# Mutating a minibinder against an SCP2 sterol-binding domain

The site on this target, an SCP2 sterol-binding domain-containing protein from Cryptosporangium, poses a problem of mixed chemistry. Nonpolar side chains on its helices lie beside a loop and strand bearing lysine and arginine. A binder has to cover the oily surface while leaving those charges with water or a suitable partner.

Target sequence: MSLAEIDPKKISVEEFEALLASASEENLDDVDPAAFARLIGRARRDQLDAVMKSPLRTAVLDQILRRFAEHYRAGQPRARKVIHWKVTGGPDGSTDEFELVLHGDRCDVNASPEHEADTTIILGGPEFLLLTSGNGKPTTMFMTGKLKVRGDLGLAAVLAKIFEIPG

Starting minibinder: PHFSLAAALRVYRLSQQAGAAPVLEEEDEDDEGESEEALQQRFLRKVRRAGPSPYVDEAERIIQYYLQ

In silico complex, binder last:
């Protein structure tokens, strides 16, 4: 079962979900990040939306959160910063909220916010997948209202540099 | 120079300082194939709704730099 061999344009939403569910059950840590990014970039929006409204949402979000910590560039930012991510559009319209605390060498990921945010980033499930896989342009998402930013806009503008996000 | 996220956010921040930040509602996806320039112009029209002020004038100057 190789995500690199899947052409999302040739399968249904239900087939797409089933393939990702199978990959998730076997071990998301073994998923090639580049293959996952290519899959997301080729997927239709209805496929991405369905995944992020399904039980797979939690596993996918956990994988992405681990990548934030793994790709954090030490020493950036120098002052302590708190970032909240609000990923909307979950099952029944739910929102998942995550907290990143950055200080020097450390990036602490909290599944529930514990601190007041310096910056809050708000976007839907499909936009979160596209953005974090390097398949979306954050400028376009911001200008079209699909990505909202609250608080420290300077921090928001440099997040890709801080976390080495593809694209 | 390219119209970046940093530039868009700076323009938006200047509108906030004027007390009239535009409401950026999620747009319909039926505008397929719309160029980056068209998206920029639509965003700029939303900023301009704030009306005249030193902050909006500064935002306009930044925009003109990138559109040249």
């Amino acid at each position: 079962m190789s995500l690199a061999e899947i052409d999302p344009k040739k399968i249904s939403v239900e087939e797409f979900e089933a393939l990702l569910a199978s990959a998730s059950e076997e071990n998301l840590d073994d998923v090639d990040p580049a293959a996952f990014a290519r899959l997301i970039g080729r997927a239709r929006r209805d496929q991405l939306d369905a995944v992020m409204k399904s039980p797979l949402r939690t596993a996918v979000l956990d994988q992405i959160l681990r990548r934030f910590a793994e790709h954090y560039r030490a020493g950036q930012p120098r002052a302590r910063k708190v970032i909240h991510w609000k990923v909307t559009g979950g099952p029944d319209g739910s929102t998942d909220e995550f907290e990143l605390v950055l200080h020097g060498d450390r990036c602490d990921v909290n599944a529930s916010p514990e601190h007041e945010a310096d910056t809050t980033i708000i976007l839907g499930g499909p936009e979160f997948l596209l953005l974090t896989s390097g398949n979306g342009k954050p400028t376009t998402m911001f200008m079209t209202g699909k990505l909202k930013v609250r608080g420290d806009l300077g921090l928001a503008a440099v997040l890709a540099k801080i976390f080495e996000i593809p694209g | 120079p390219h119209f970046s996220l940093a530039a868009a956010l700076r323009v938006y921040r200047l509108s906030q300082q004027a007390g009239a930040a535009p409401v950026l509602e999620e747009e319909d996806e039926d505008d397929e194939g719309e160029s980056e320039e068209a998206l920029q112009q639509r965003f700029l029209r939303k900023v301009r709704r704030a009306g005249p002020s030193p902050y909006v004038d500064e935002a306009e100057r930044i925009i003109q730099y990138y559109l040249q």

All structures and binding effects here are computed rather than measured, and they could be mistaken. Each mutant is made from the running best, initially the starting design, and compared with it. Mutations are always on the 68-residue binder, and residues numbered above 100 belong to the target.

## Leu5 to Val and Glu36 to Leu

Here Leu5 to Val with Glu36 to Leu lowers predicted binding. Leu5, in the first helix, rests against the target's Pro138, Thr139 and Phe142 and makes a backbone hydrogen bond to Thr139. Glu36, in the third helix, has no lasting target contact. The mutant cannot be placed reliably on the target. Valine may be too short, but either mutation could be responsible.

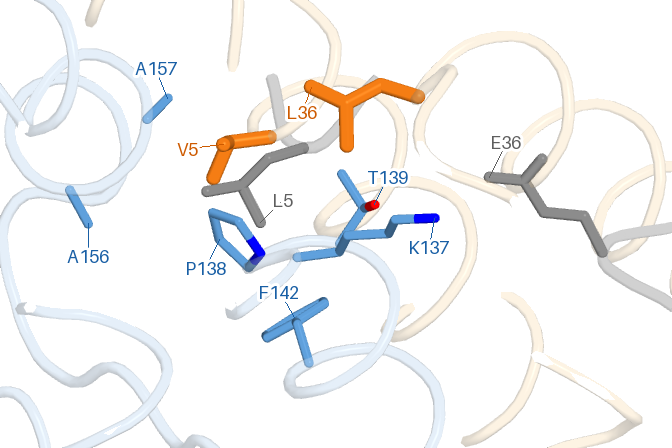
Leu5 to Val and Glu36 to Leu, with old side chains gray, new ones orange, and target residues, including Lys137, Pro138, Thr139 and Phe142, blue. Only one of the repeated predictions is pictured each time, with dashes for its possible hydrogen bonds; only those that persist from model to model count as bonds in the text.

## Phe3 to Asp and Leu9 to Ala

Carrying Phe3 to Asp and Leu9 to Ala, the modelled complex appears less stable than the running best. Phe3, in the opening loop, touches the target's Met143, while Leu9, in the first helix, fits among Phe142, Val149, Leu153, Ala156 and Ala157. No dependable binding arrangement remains. Both mutations remove nonpolar surface, a plausible cause, though their shares cannot be separated.

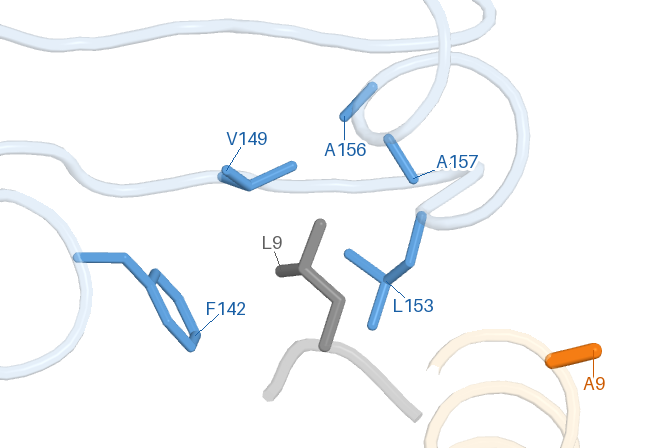
Leu9 to Ala, overlaid on the earlier pose, with target Phe142, Val149, Leu153, Ala156 and Ala157.

## Tyr12 to Ile

With Tyr12 to Ile, this binder is predicted to hold the target more loosely. Tyr12, in the first helix, lies against the target's Phe142, and with isoleucine the binder's position becomes uncertain. A branched aliphatic side chain probably substitutes poorly for the flat ring.

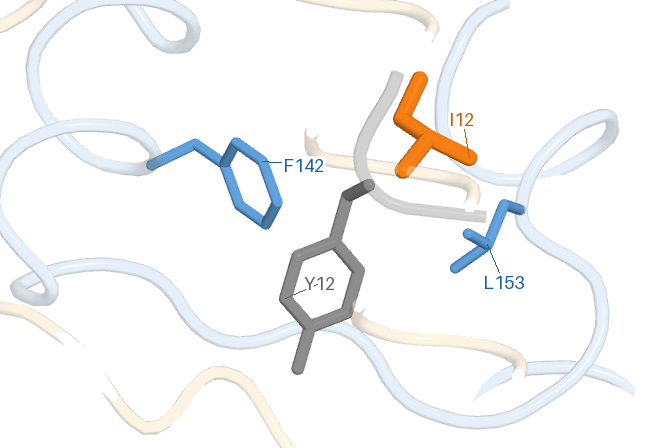
Tyr12 to Ile, overlaid on the earlier pose, with target Phe142 and Leu153.

## Phe43 to Val

The Phe43 to Val mutant's engagement with the target is expected to fade. Phe43 reaches from the third helix to the target's Phe142 and Met143. The mutant has no clear bound position, perhaps because valine cannot span that distance.

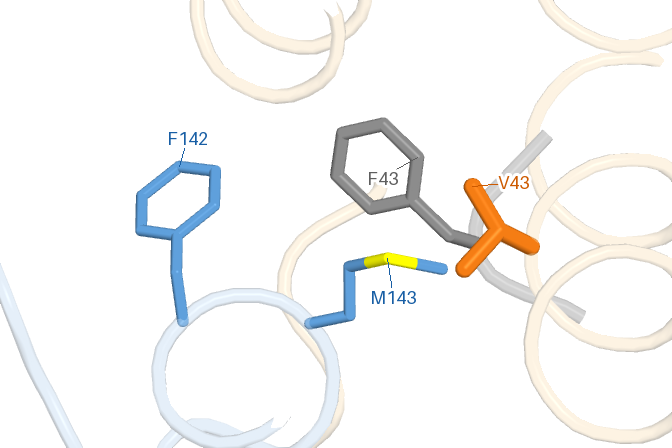
Phe43 to Val, with target Phe142 and Met143.

## Pro22 to Gly and Leu24 to Ala

The prediction is that Pro22 to Gly with Leu24 to Ala weakens binding. Both sit in the second helix, where Leu24 meets the target's Phe142 and Pro22 has no regular partner. The new contacts are unresolved. Alanine offers less surface and glycine may loosen the backbone, so either could matter.

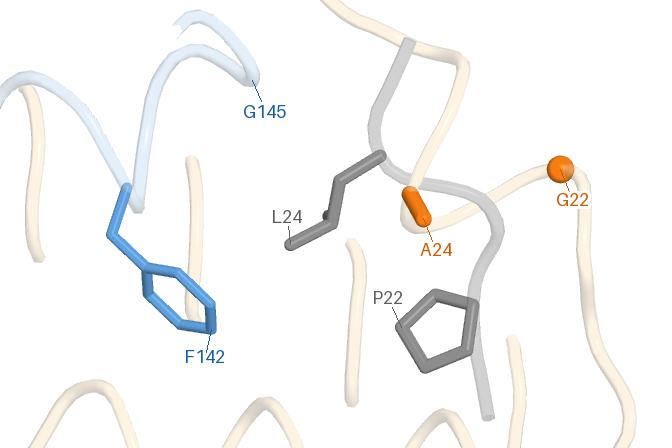
Pro22 to Gly and Leu24 to Ala, with target Phe142 and Gly145.

## Leu9 to Trp

Here Leu9 to Trp lowers computed binding. Leucine's fit among the target's Phe142, Val149, Leu153 and neighbouring alanines gives way to an uncertain complex. Tryptophan is also hydrophobic, so the likely difficulty is finding room for its double ring.

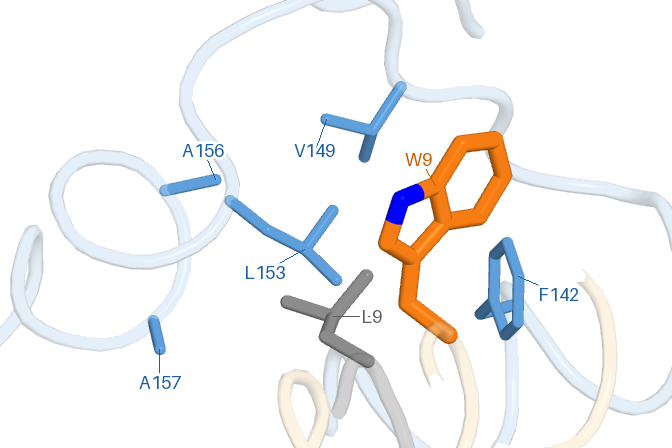
Leu9 to Trp, with target Phe142, Val149, Leu153, Ala156 and Ala157.

## Leu5 to Phe and Glu60 to Leu

Carrying Leu5 to Phe and Glu60 to Leu, the modelled complex appears far more stable than the running best. Phe5 keeps leucine's contacts and backbone hydrogen bond, and also reaches the target's Leu147, Ala156 and Ala157. Position 60, in the fourth helix, has no consistent target contact before or after.

Elsewhere, binder Glu25 gains a salt bridge to Arg150, Glu27 meets Lys146, and Asp28 forms a hydrogen bond with Thr144, backbone to backbone. Binder Leu24 leaves Phe142, and Glu26 moves away from Lys146 and the like-charged Glu127.

Fuller coverage of the nonpolar patch by the ring is a reasonable explanation, although Leu60 could contribute through the binder's fold. Both mutations are carried forward.

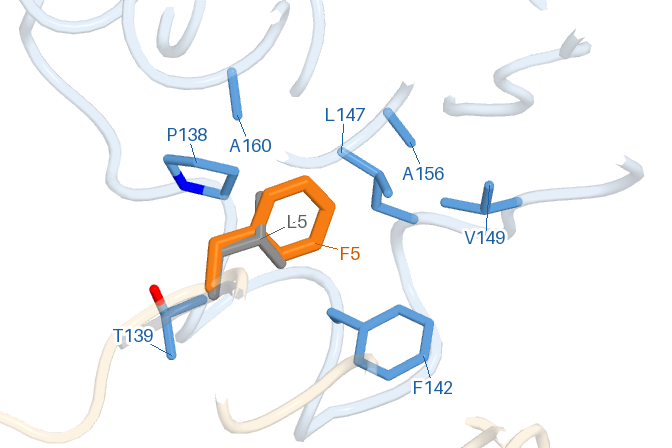
Leu5 to Phe, with target residues including Pro138, Thr139, Phe142, Leu147 and Ala156.

## Tyr12 to Trp

With Tyr12 to Trp, this binder is predicted to hold the target much more loosely. Tyr12 now touches the target's Leu153 as well as Phe142, whereas tryptophan yields no trustworthy arrangement. Taken with isoleucine, this suggests that the position depends on ring size and shape, and that being aromatic is insufficient.

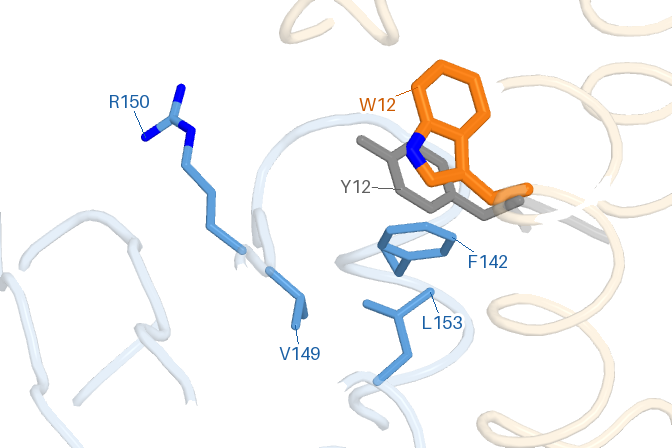
Tyr12 to Trp, with target Phe142, Val149, Arg150 and Leu153.

## Phe5 to Ala and Leu39 to Phe

With Phe5 to Ala and Leu39 to Phe, engagement with the target is expected to fade sharply. Alanine removes the ring lying between the target's Pro138, Phe142, Leu147 and Ala157. Leu39, in the third helix, touches Thr140 before mutation. The mutant's placement is unclear. Losing the ring probably leaves a gap, but added bulk at position 39 may also hurt.

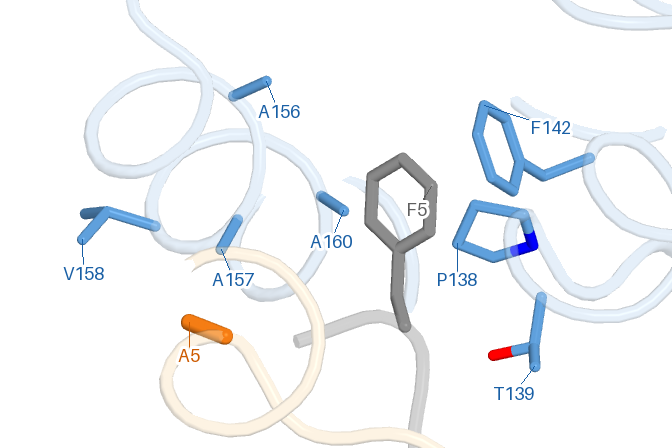
Phe5 to Ala, overlaid on the earlier pose, with target residues including Pro138, Thr139, Phe142 and Ala157.

## Leu9 to Gln

The prediction is that Leu9 to Gln greatly weakens binding. Glutamine is close to leucine in size but would bring a polar amide among the target's Phe142, Val149 and Leu153. No convincing complex emerges, plausibly because the amide would give up water without finding replacement hydrogen bonds.

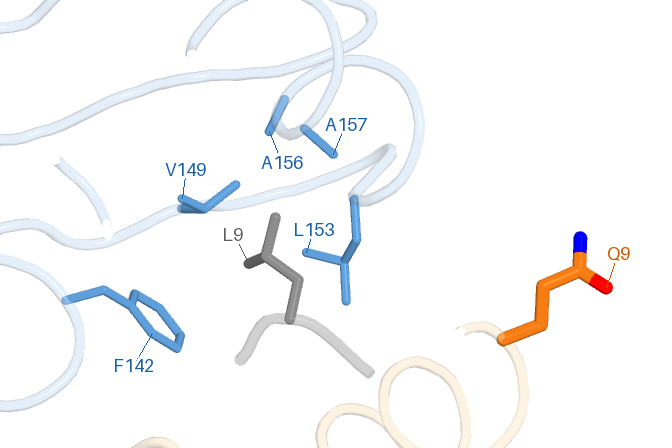
Leu9 to Gln, overlaid on the earlier pose, with target Phe142, Val149, Leu153, Ala156 and Ala157.

## Ser15 to Leu

Here Ser15 to Leu raises predicted binding. Neither side chain at this first-helix position keeps contact with the target. Elsewhere, binder Glu25 settles against Lys148, Glu27 trades its Lys146 contact for a salt bridge to Lys148, and Leu39 leaves Thr140. The effect seems indirect: leucine favors helices more than serine does and may steady the binder. Leu15 joins the running best.

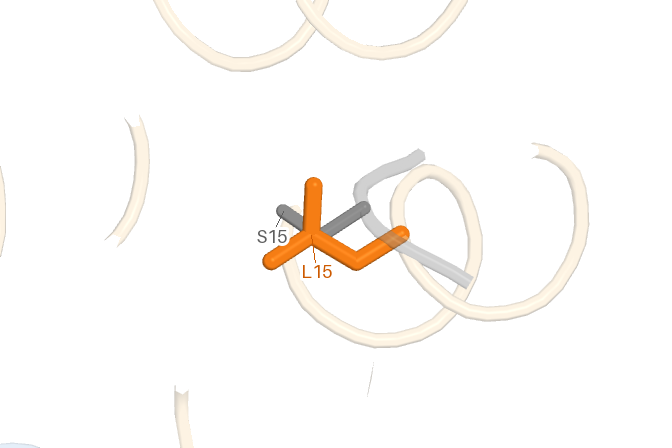
Ser15 to Leu, with no target residue near enough to draw.

## Phe5 to Ile

Carrying Phe5 to Ile, the modelled complex appears far less stable than the running best. Phe5 at this stage contacts the target's Pro138, Thr139, Phe142, Leu147, Ala157 and Ala160, while the isoleucine mutant lacks a reliable position. This single mutation shows that the side chain at position 5 matters in itself. Isoleucine, like valine and alanine, probably lacks the ring's reach and breadth.

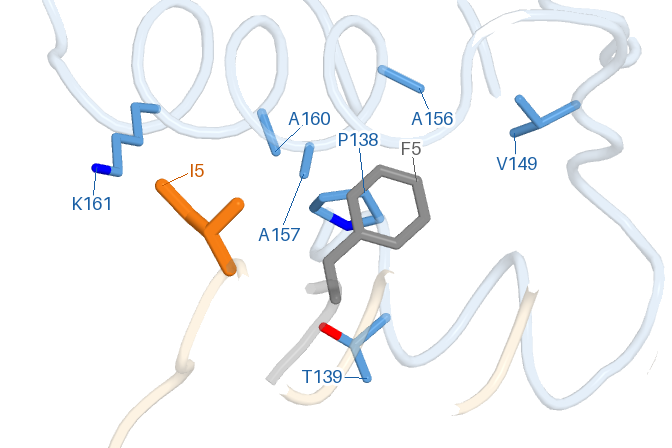
Phe5 to Ile, overlaid on the earlier pose, with target residues including Pro138, Thr139, Ala157 and Ala160.

## Asp31 to Glu

With Asp31 to Glu, this binder is predicted to hold the target more loosely. Asp31, in a loop, leans on the target's Thr144. Glutamate loses that contact, although binder Phe3 gains one with Thr139. Since the charge is unchanged, the longer side chain may simply fit less well.

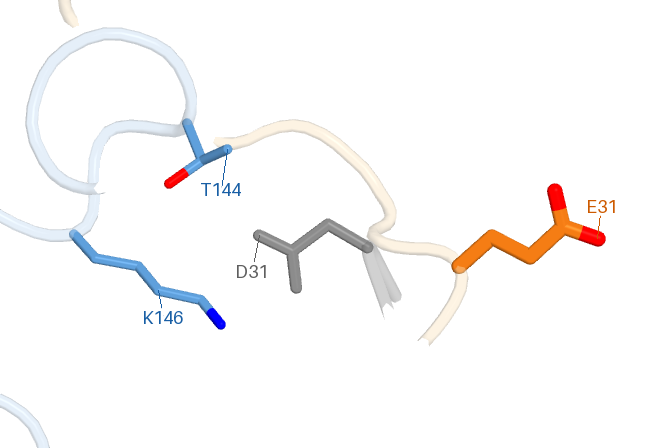
Asp31 to Glu, with target Thr144 and Lys146.

## Phe43 to Trp

The Phe43 to Trp mutant's engagement with the target is expected to fall steeply. Phenylalanine's contacts with the target's Phe142 and Met143 give way to a poorly defined complex. If valine is too small here, tryptophan is probably too large.

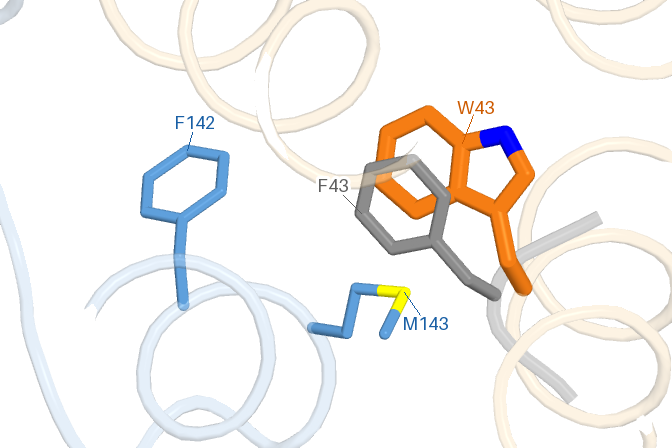
Phe43 to Trp, overlaid on the earlier pose, with target Phe142 and Met143.

## Glu36 to Asp

The prediction is that Glu36 to Asp greatly weakens binding. Glu36 only grazes the target's Lys137, yet the mutant cannot be positioned with any certainty. The contacts do not explain so large an effect. Aspartate's lower tendency to form helices is one possible cause.

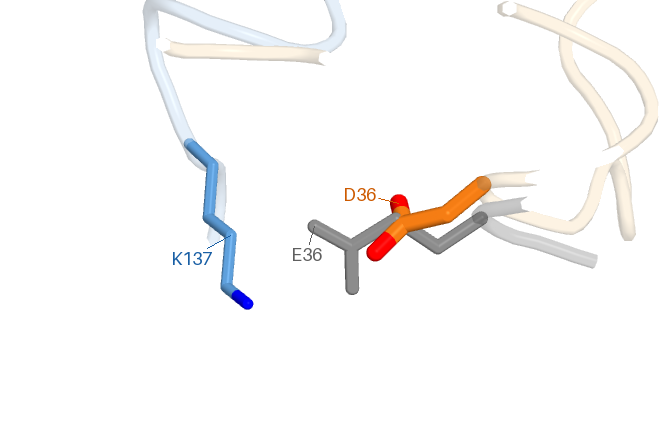
Glu36 to Asp, overlaid on the earlier pose, with target Lys137.

## Pro1 to Asn

Here Pro1 to Asn raises computed binding. Neither residue at the binder's amino terminus has a persistent target contact. Farther along, binder Glu27 regains its contact with the target's Lys146, and Asp31 forms a salt bridge to the same lysine. That pairing may help, but how the mutation brings it about is unclear. Asn1 is kept.

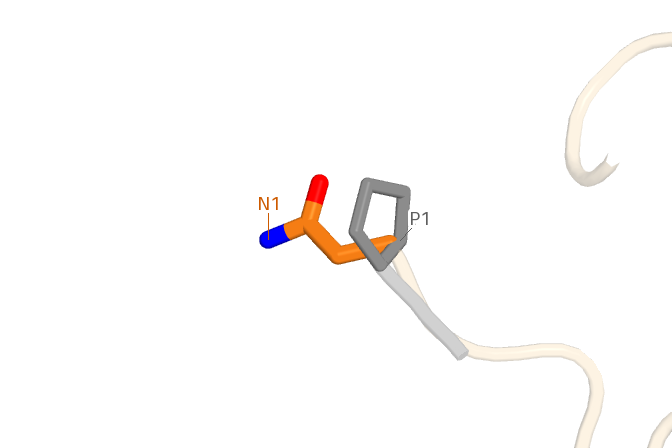
Pro1 to Asn, with no target residue near enough to draw.

## The resulting design

The best design overall carries Pro1 to Asn, Leu5 to Phe, Ser15 to Leu and Glu60 to Leu. It is predicted to bind far better than the starting design, and its interface is modelled with confidence.

Final sequence: NHFSFAAALRVYRLLQQAGAAPVLEEEDEDDEGESEEALQQRFLRKVRRAGPSPYVDEALRIIQYYLQ

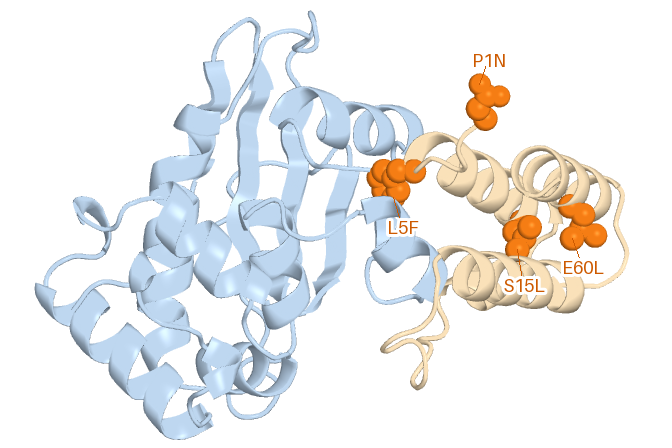
The whole final complex, with the target pale blue, the binder pale orange and side chains that differ from the start as orange spheres.

## What this target wants from a binder

The predictions favor a closely fitted nonpolar face around the target's Phe142. On the binder, that means phenylalanine at position 5 reaching Leu147 and Ala157, leucine at 9 against Val149 and Leu153, tyrosine at 12 beside Leu153, and phenylalanine at 43 against Met143. Binder Phe3, Ala8 and Gln40 add contacts, though none is tested alone.

At the rim, the favored design pairs acidic side chains with the target's positive charges, Glu25 with Arg150 and Asp31 with Lys146, while the backbone of Asp28 hydrogen-bonds to Thr144. The predictions also favor Asn1, Leu15 and keeping Glu36, apparently for indirect reasons. The contribution of Leu60 remains unknown.

They argue against smaller aliphatic residues at positions 5, 12 and 43, tryptophan at 9, 12 and 43, and a polar side chain at 9. Even exchanging aspartate and glutamate at 31 or 36 is predicted to cost binding.